Student: A tyrosine on the long helix of this target, a DnaA N-terminal domain-containing protein from Bacillaceae, offers a hydrogen bond to a 64-residue minibinder.

The target sequence is: MKEHHLWGQVKTKLAQKLPGPSFDTWFASTAVTVDEDWLIIECLNEIQCEWLQTTYGGLISETVREVFGRNMRIFVSVHGERQKIEKRLEQRYGAPMTFRQYITRLEQQMDELEKRIDQYARIIDELLASRPIH

The starting binder is: MSARARRARARAASYQRDAYRLIERRAERRRLGGDVDEDEDRRLLSLLRREDDAYEEAIEALRS

The two are predicted to dock like this:
């Protein structure tokens, strides 16, 4: 897959930017899944996941943009955990659902509600401003 | 304003506060990590829907 090649290029650039022991510890074992504009980096354990998220988050984002040539939404997950989540989601919703599909759906619902709430706040302000003061 | 409108706005503010707390917790889980808490996500949507409903009731009370 072309995405595995691009991740290999990201790892090559990271190896150039980091001391050898740091790259070997935190990045050499990583793999990715690409789902549209989402890049899901899979780690061996929670400690590695936390380090990539916190210490290397900026470096990862920069290097991914350099290699992929576009904005990618990046997630870091322990290997196997995403599949467990997706299996659980499939059971709950009765149909296959990827992590991207779930999060996108959730964010769309939140955005719709937030926009309506903002509109209602403006309508309330207008109604209060137009009422007689007595 | 009417007591109904005042009570509805107070409920909306309460739902908003609870929703913001969950939004902050969700953001912590989602920096670059993809952890999912389905029950918390459903509660967040429920709180936003209740806030929305409460504001709609406040508008109805203000227009009546």
């Amino acid at each position: 897959m072309k995405e595995h090649h691009l991740w290999g290029q990201v790892k090559t650039k990271l190896a150039q930017k980091l001391p050898g022991p740091s790259f070997d510890t935190w990045f050499a074992s990583t793999a990715v899944t690409v789902d549209e504009d989402w890049l899901i980096i899979e780690c061996l354990n929670e400690i590695q996941c936390e380090w990539l998220q916190t210490t290397y988050g900026g470096l990862i984002s920069e290097t991914v943009r350099e290699v992929f040539g576009r904005n990618m939404r990046i997630f870091v997950s322990v290997h196997g955990e995403r599949q467990k989540i997706e299996k659980r989601l499939e059971q709950r919703y009765g149909a296959p659902m990827t992590f991207r599909q779930y999060i996108t759906r959730l964010e769309q619902q939140m955005d719709e509600l937030e926009k309506r709430i903002d509109q209602y706040a403006r309508i309330i302000d207008e109604l209060l401003a137009s009422r007689p003061i007595h | 304003m009417s007591a109904r409108a005042r009570r509805a706005r107070a409920r909306a503010a309460s739902y908003q506060r609870d929703a913001y707390r969950l939004i902050e917790r969700r953001a912590e889980r989602r920096r670059l990590g993809g952890d999912v808490d389905e029950d918390e996500d459903r509660r967040l949507l429920s709180l936003l829907r209740r806030e929305d409903d409460a504001y709609e009731e406040a508008i109805e009370a203000l227009r009546s």

How do they fit together?

Tutor: Every structure and binding effect here is a computed prediction, not a measurement. That tyrosine is the target's Tyr102. The binder's second helix lies along the target from there to Arg131, while the end of its first helix meets the strands around Phe75. Mutations are always in the binder, and the starting design is the current lead.

Student: If I introduce D41N, does predicted binding go down?

Tutor: Yes, it drops. The binder's Asp41 hydrogen-bonds to the target's Tyr102 and rests against Leu106. Asn41 keeps only Leu106, and a nearby salt bridge to the target's Arg92 disappears. A charged carboxylate probably accepts the tyrosine's hydrogen bond better than an amide does.

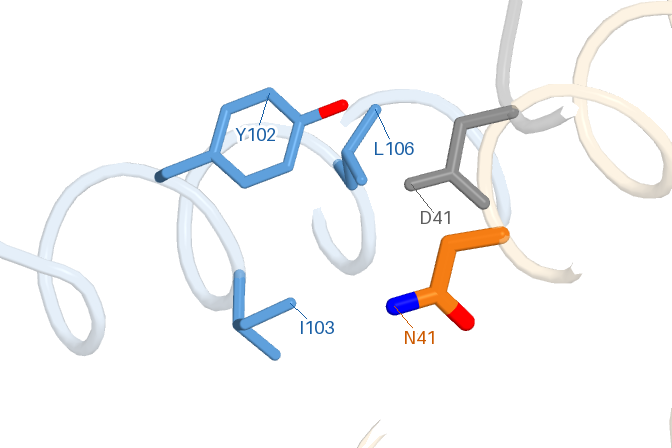
D41N near Tyr102 and Leu106, with the old side chain gray, the new one orange and target residues blue. These views use one predicted model apiece and draw its polar contacts as dashes; only those that persist from model to model count as bonds in the text.

Student: Is L62E bad news for predicted binding?

Tutor: Yes, very bad news. Leu62, near the end of the second helix, nestles among the target's Ile124, Leu127 and Leu128. With glutamate, no reliable complex emerges, probably because burying a charge in that greasy patch is costly.

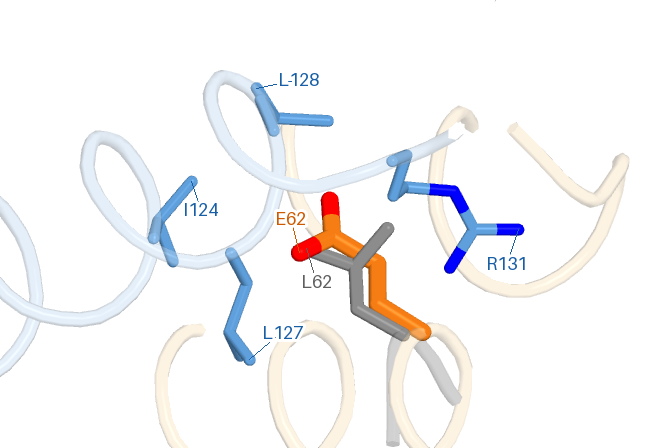
L62E laid onto the earlier pose, beside Ile124, Leu127, Leu128 and Arg131.

Student: Is V36Y a predicted improvement or a regression?

Tutor: Neither; it performs on par. Val36, in the binder's loop, touches the target's Ile85, Phe99 and Tyr102. Tyrosine also reaches Phe75 and Ile103, but the binder's Asp41 loses its bond to Tyr102, so gains and losses may cancel. Valine stays.

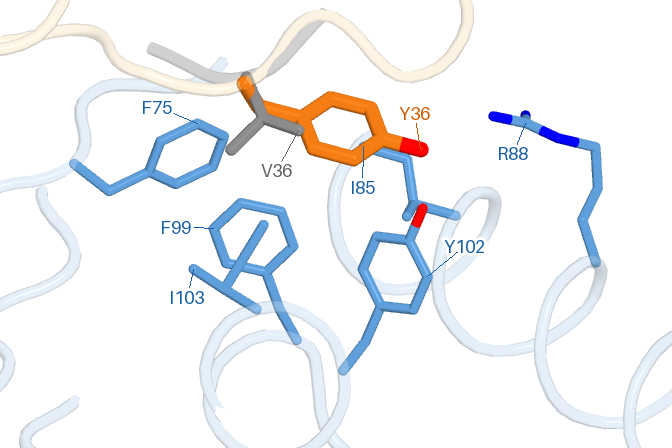
V36Y near Phe75, Ile85, Phe99 and Tyr102, with the old binder laid onto the new pose.

Student: Do E38M and A58F together make the modelled binder bind better?

Tutor: No, it is predicted to bind worse. Both sit in the second helix. Met38 trades a salt bridge with the target's Arg88 for wider packing, while Phe58 presses on the target's Ile124, which alanine only grazed. The lost charge pairing may matter, but the two effects can't be separated.

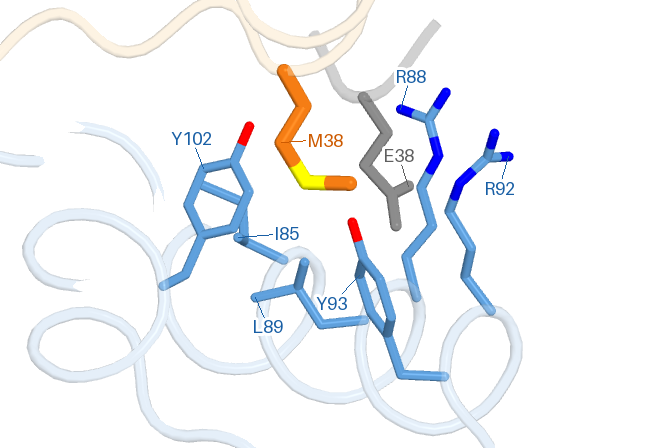
E38M with Ile85, Arg88, Leu89 and Tyr102.

Student: Could L44Q with E51D give a tighter predicted hold?

Tutor: No, a far looser one, with no dependable pose. Leu44 covers the target's Met110, and Glu51 leans on its Ile117. Glutamine is more polar and aspartate shorter, so either could weaken this nonpolar seam between the helices.

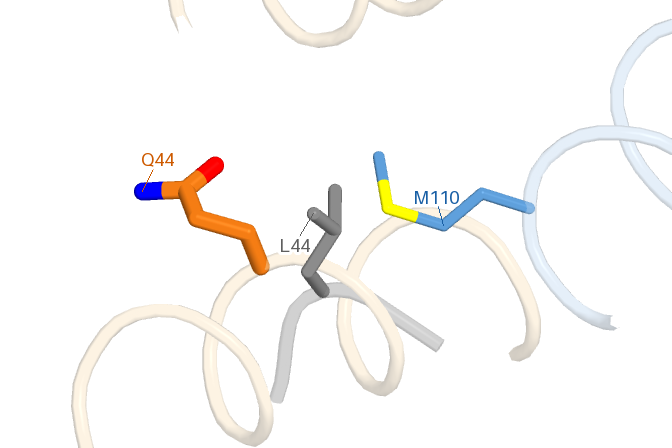
L44Q beside Met110.

Student: Is the G33N and L48V mutant predicted to be stronger or weaker than the current lead?

Tutor: Much weaker, and its placement is uncertain. Gly33 skims the target's Phe75 and Val76, while Leu48 lies against its Met110 and Leu113. Asparagine might constrain the loop, and valine is shorter and less suited to a helix. Either could be responsible.

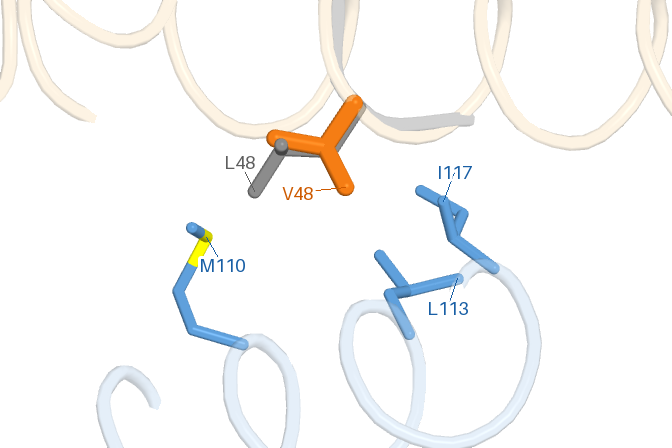
L48V with Met110, Leu113 and Ile117.

Student: Does I59G lower predicted binding?

Tutor: Yes, sharply. Ile59 fits against the target's Tyr120, Ile123 and Ile124, and the mutant finds no convincing pose. Glycine removes that whole side chain and probably loosens the binder's helix too.

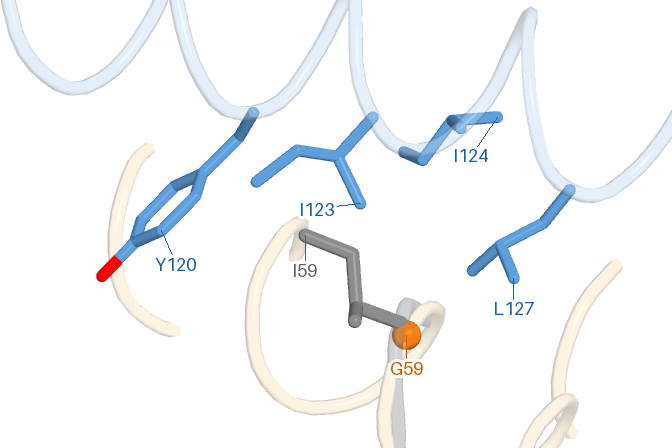
I59G laid onto the earlier pose, near Tyr120, Ile123 and Ile124.

Student: Is R26F bad news for modelled binding?

Tutor: Yes, it's bad news. Arg26, in the first helix, only brushes the target's Leu106 and Glu107. Phenylalanine settles onto them and Met110, but packing on Tyr102 diminishes and the salt bridge to Arg92 goes. The new ring may disturb the fit elsewhere.

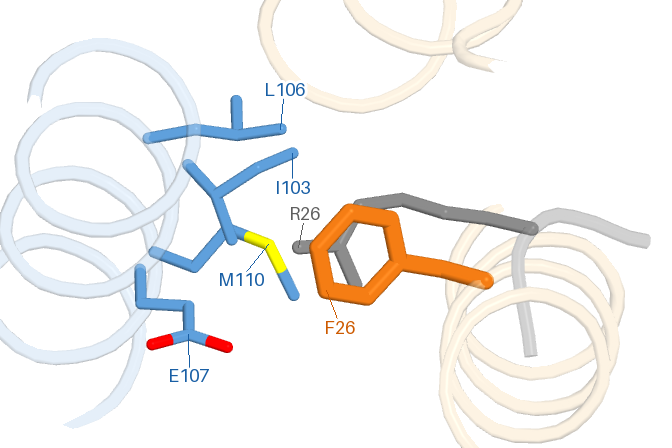
R26F near Leu106, Glu107 and Met110.

Student: Is L44W expected to be an improvement or a regression?

Tutor: A large regression. Tryptophan touches the target's Met110 just as leucine does, so the contacts don't explain it. Perhaps the ring is too bulky for this spot.

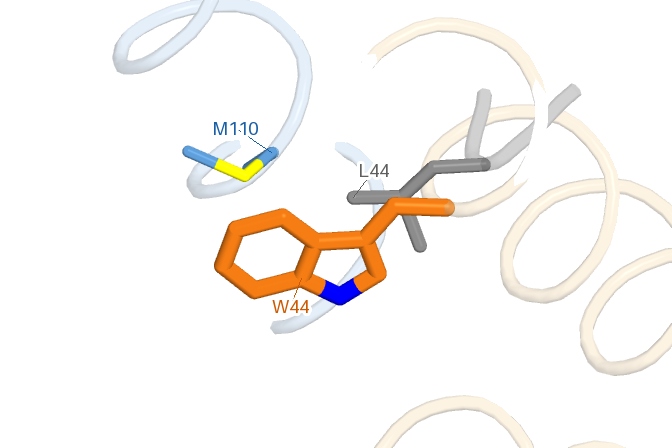
L44W against Met110.

Student: Does R30L make predicted binding better?

Tutor: Yes, it goes up. Arg30, late in the first helix, rests on the target's Phe75 but sits near its positive Arg73. Leucine keeps the packing and presumably relieves the repulsion. This mutant becomes the current lead.

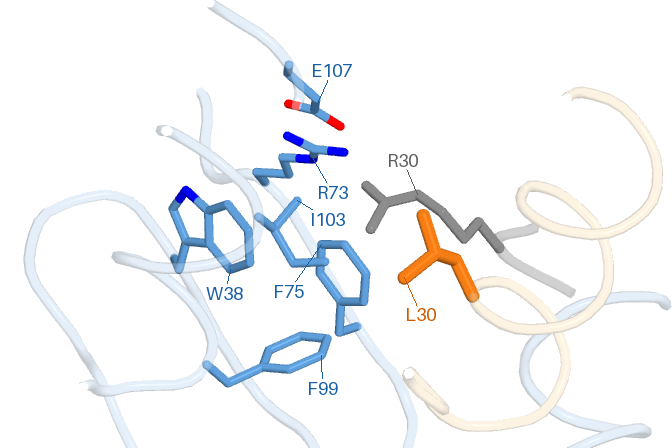
R30L near Arg73 and Phe75.

Student: Could D39W tighten the computed hold?

Tutor: No, it becomes far looser. Asp39, early in the second helix, pairs with the target's Arg92. Tryptophan finds no stable partner, and the binder's Leu30 leaves the target's Phe75. A bulky ring seems poorly suited to this charged spot.

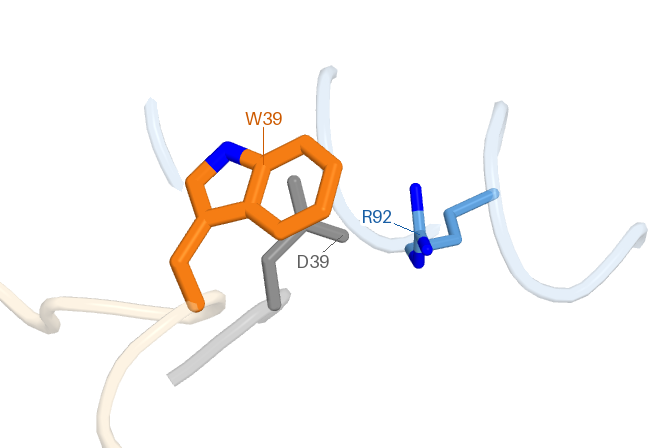
D39W beside Arg92.

Student: On this newer lead, is V36Y predicted to give a stronger binder or a weaker one?

Tutor: A weaker one. Tyrosine keeps valine's partners and adds the target's Ile103, though not Phe75 this time, while contacts with Leu89, Leu106 and Leu128 fall away elsewhere. In both backgrounds, extra bulk here seems to cost contacts at other positions.

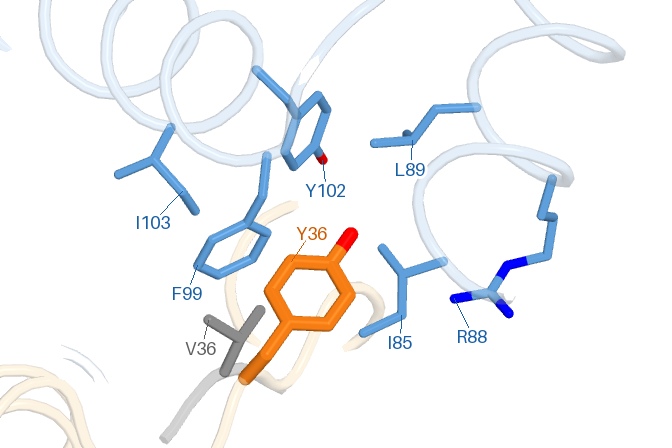
V36Y near Ile85, Phe99, Tyr102 and Ile103, with the old binder laid onto the new pose.

Student: If I introduce R42E, does expected binding go down?

Tutor: No, it goes up. The binder's Arg42 faces the target's Arg92, positive against positive. Glutamate forms a salt bridge there and hydrogen-bonds to the target's Tyr93, likely turning repulsion into attraction. The current lead now carries R30L and R42E.

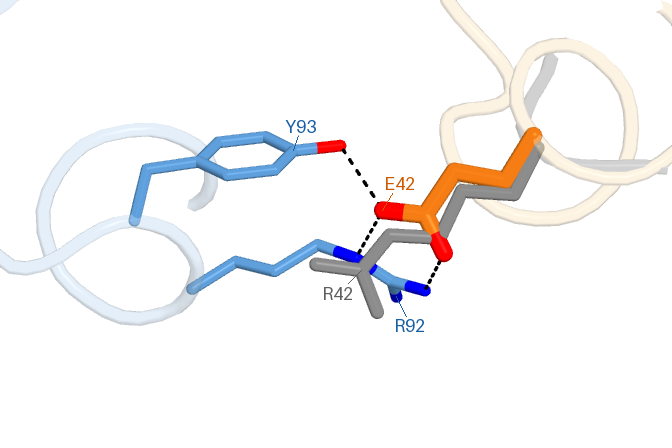
R42E with Arg92 and Tyr93.

Student: Is L45N bad news for predicted binding?

Tutor: Yes, very bad. Leu45 lies against the target's Leu106, Gln109 and Met110. Asparagine leaves no trustworthy pose, probably because a small polar group can't cover that largely nonpolar surface.

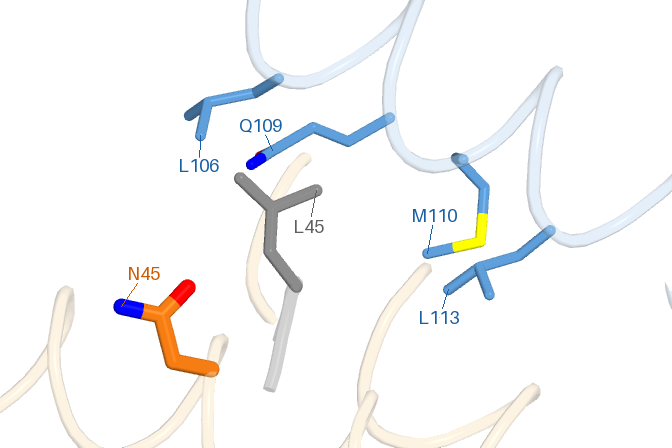
L45N near Leu106, Gln109, Met110 and Leu113.

Student: Is D35E with D39G a predicted improvement or a regression?

Tutor: Neither; it's on par, and the current lead stays. In the loop, Asp35 grazes the target's Ile85, whereas Glu35 approaches its negative Glu46. Gly39 gives up the bridge to Arg92, perhaps tolerably because the binder's Glu42 also pairs with it. So losing that bridge may not be all that went against Trp39.

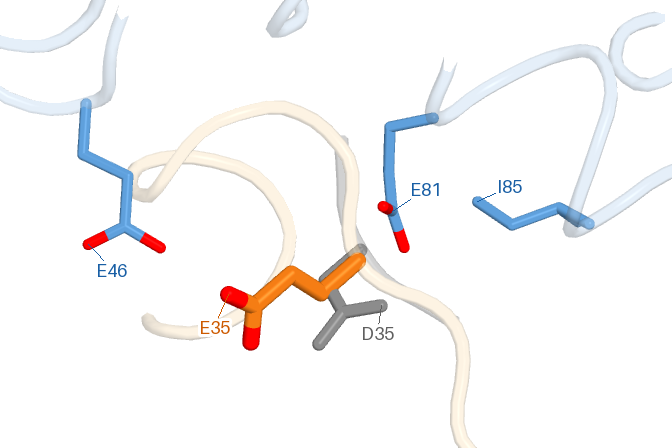
D35E near Glu46, Glu81 and Ile85.

Student: Do E51Y and E56M improve modelled binding?

Tutor: No, it is much worse, with no well-defined pose. The glutamates rest on the target's Ile117 and Tyr120, respectively. More hydrophobic replacements might seem suitable, and the contacts don't reveal why this pair fares poorly.

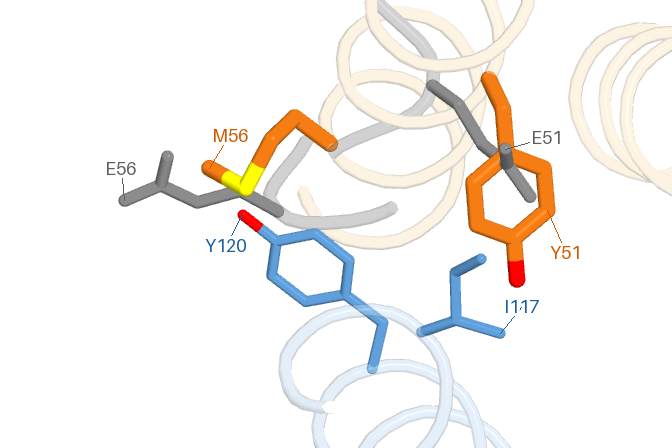
E51Y and E56M beside Ile117 and Tyr120.

Student: Could L32F with E51Y give a tighter predicted hold?

Tutor: No, a far looser one. Leu32, ending the first helix, only skims the target's Gln53 in the current lead. Phe32 bonds to it through the backbone and touches Glu50. Tyr51 still meets the target's Ile117, but the binder's Leu45 loses Met110. Both mutants containing Tyr51 fare badly, which makes it suspect without isolating it.

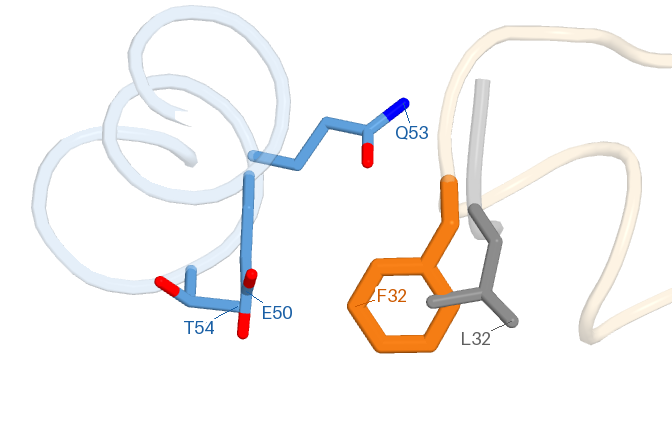
L32F near Glu50, Gln53 and Thr54.

Student: Is the L30R and G34S mutant predicted to be stronger or weaker than the current lead?

Tutor: Stronger, so both mutations are kept. Gly34 made only glancing contacts, whereas Ser34 hydrogen-bonds to the target's Glu81, and the binder's Gly33 gains a backbone bond with the target's Val78. Arg30 stays on Phe75 as leucine did and gains a backbone bond to Gln53, though it again sits near Arg73. A better-anchored loop may outweigh that repulsion, but neither mutation can take sole credit.

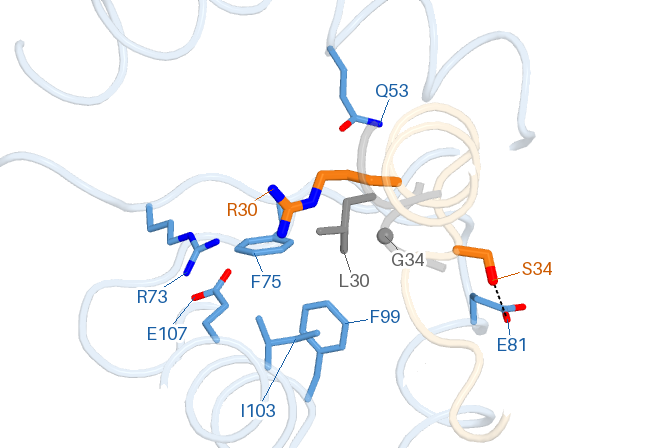
L30R and G34S near Gln53, Arg73, Phe75 and Glu81.

Student: Which design comes out best overall?

Tutor: That last mutant, which is predicted to bind far better than the start, with a confidently modelled interface. Since position 30 has returned to arginine, it differs only by G34S and R42E.

Its sequence is: MSARARRARARAASYQRDAYRLIERRAERRRLGSDVDEDEDERLLSLLRREDDAYEEAIEALRS

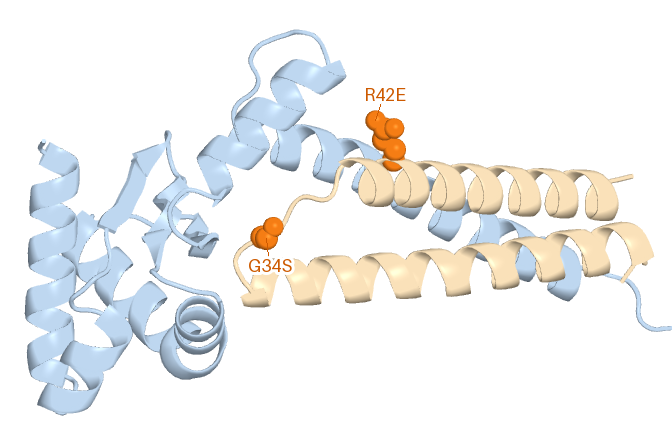
The final complex, with the target pale blue, the binder pale orange and side chains that differ from the start as orange spheres.

Student: So what does this target want from a binder?

Tutor: The predictions favor medium-sized hydrophobic side chains along the target's long helix: the binder's Leu44 and Leu45 around Met110, and Ile59 and Leu62 around Ile124. Leu48 belongs to the same stripe, though it is only changed in a pair.

They also favor acidic binder residues at the polar end, especially Glu42 facing the target's Arg92 and Tyr93, and Asp41 facing its Tyr102. In the loop, they favor a compact Val36 and, alongside Arg30, a serine at 34 that reaches the target's Glu81. With glycine at 34, leucine is preferred at 30.

They disfavor polar residues or glycine in the hydrophobic stripe, a positive charge opposite the target's Arg92, and large rings at binder positions 26, 39, 44 and possibly 51. Matching charge and size appears to matter more than adding contact surface.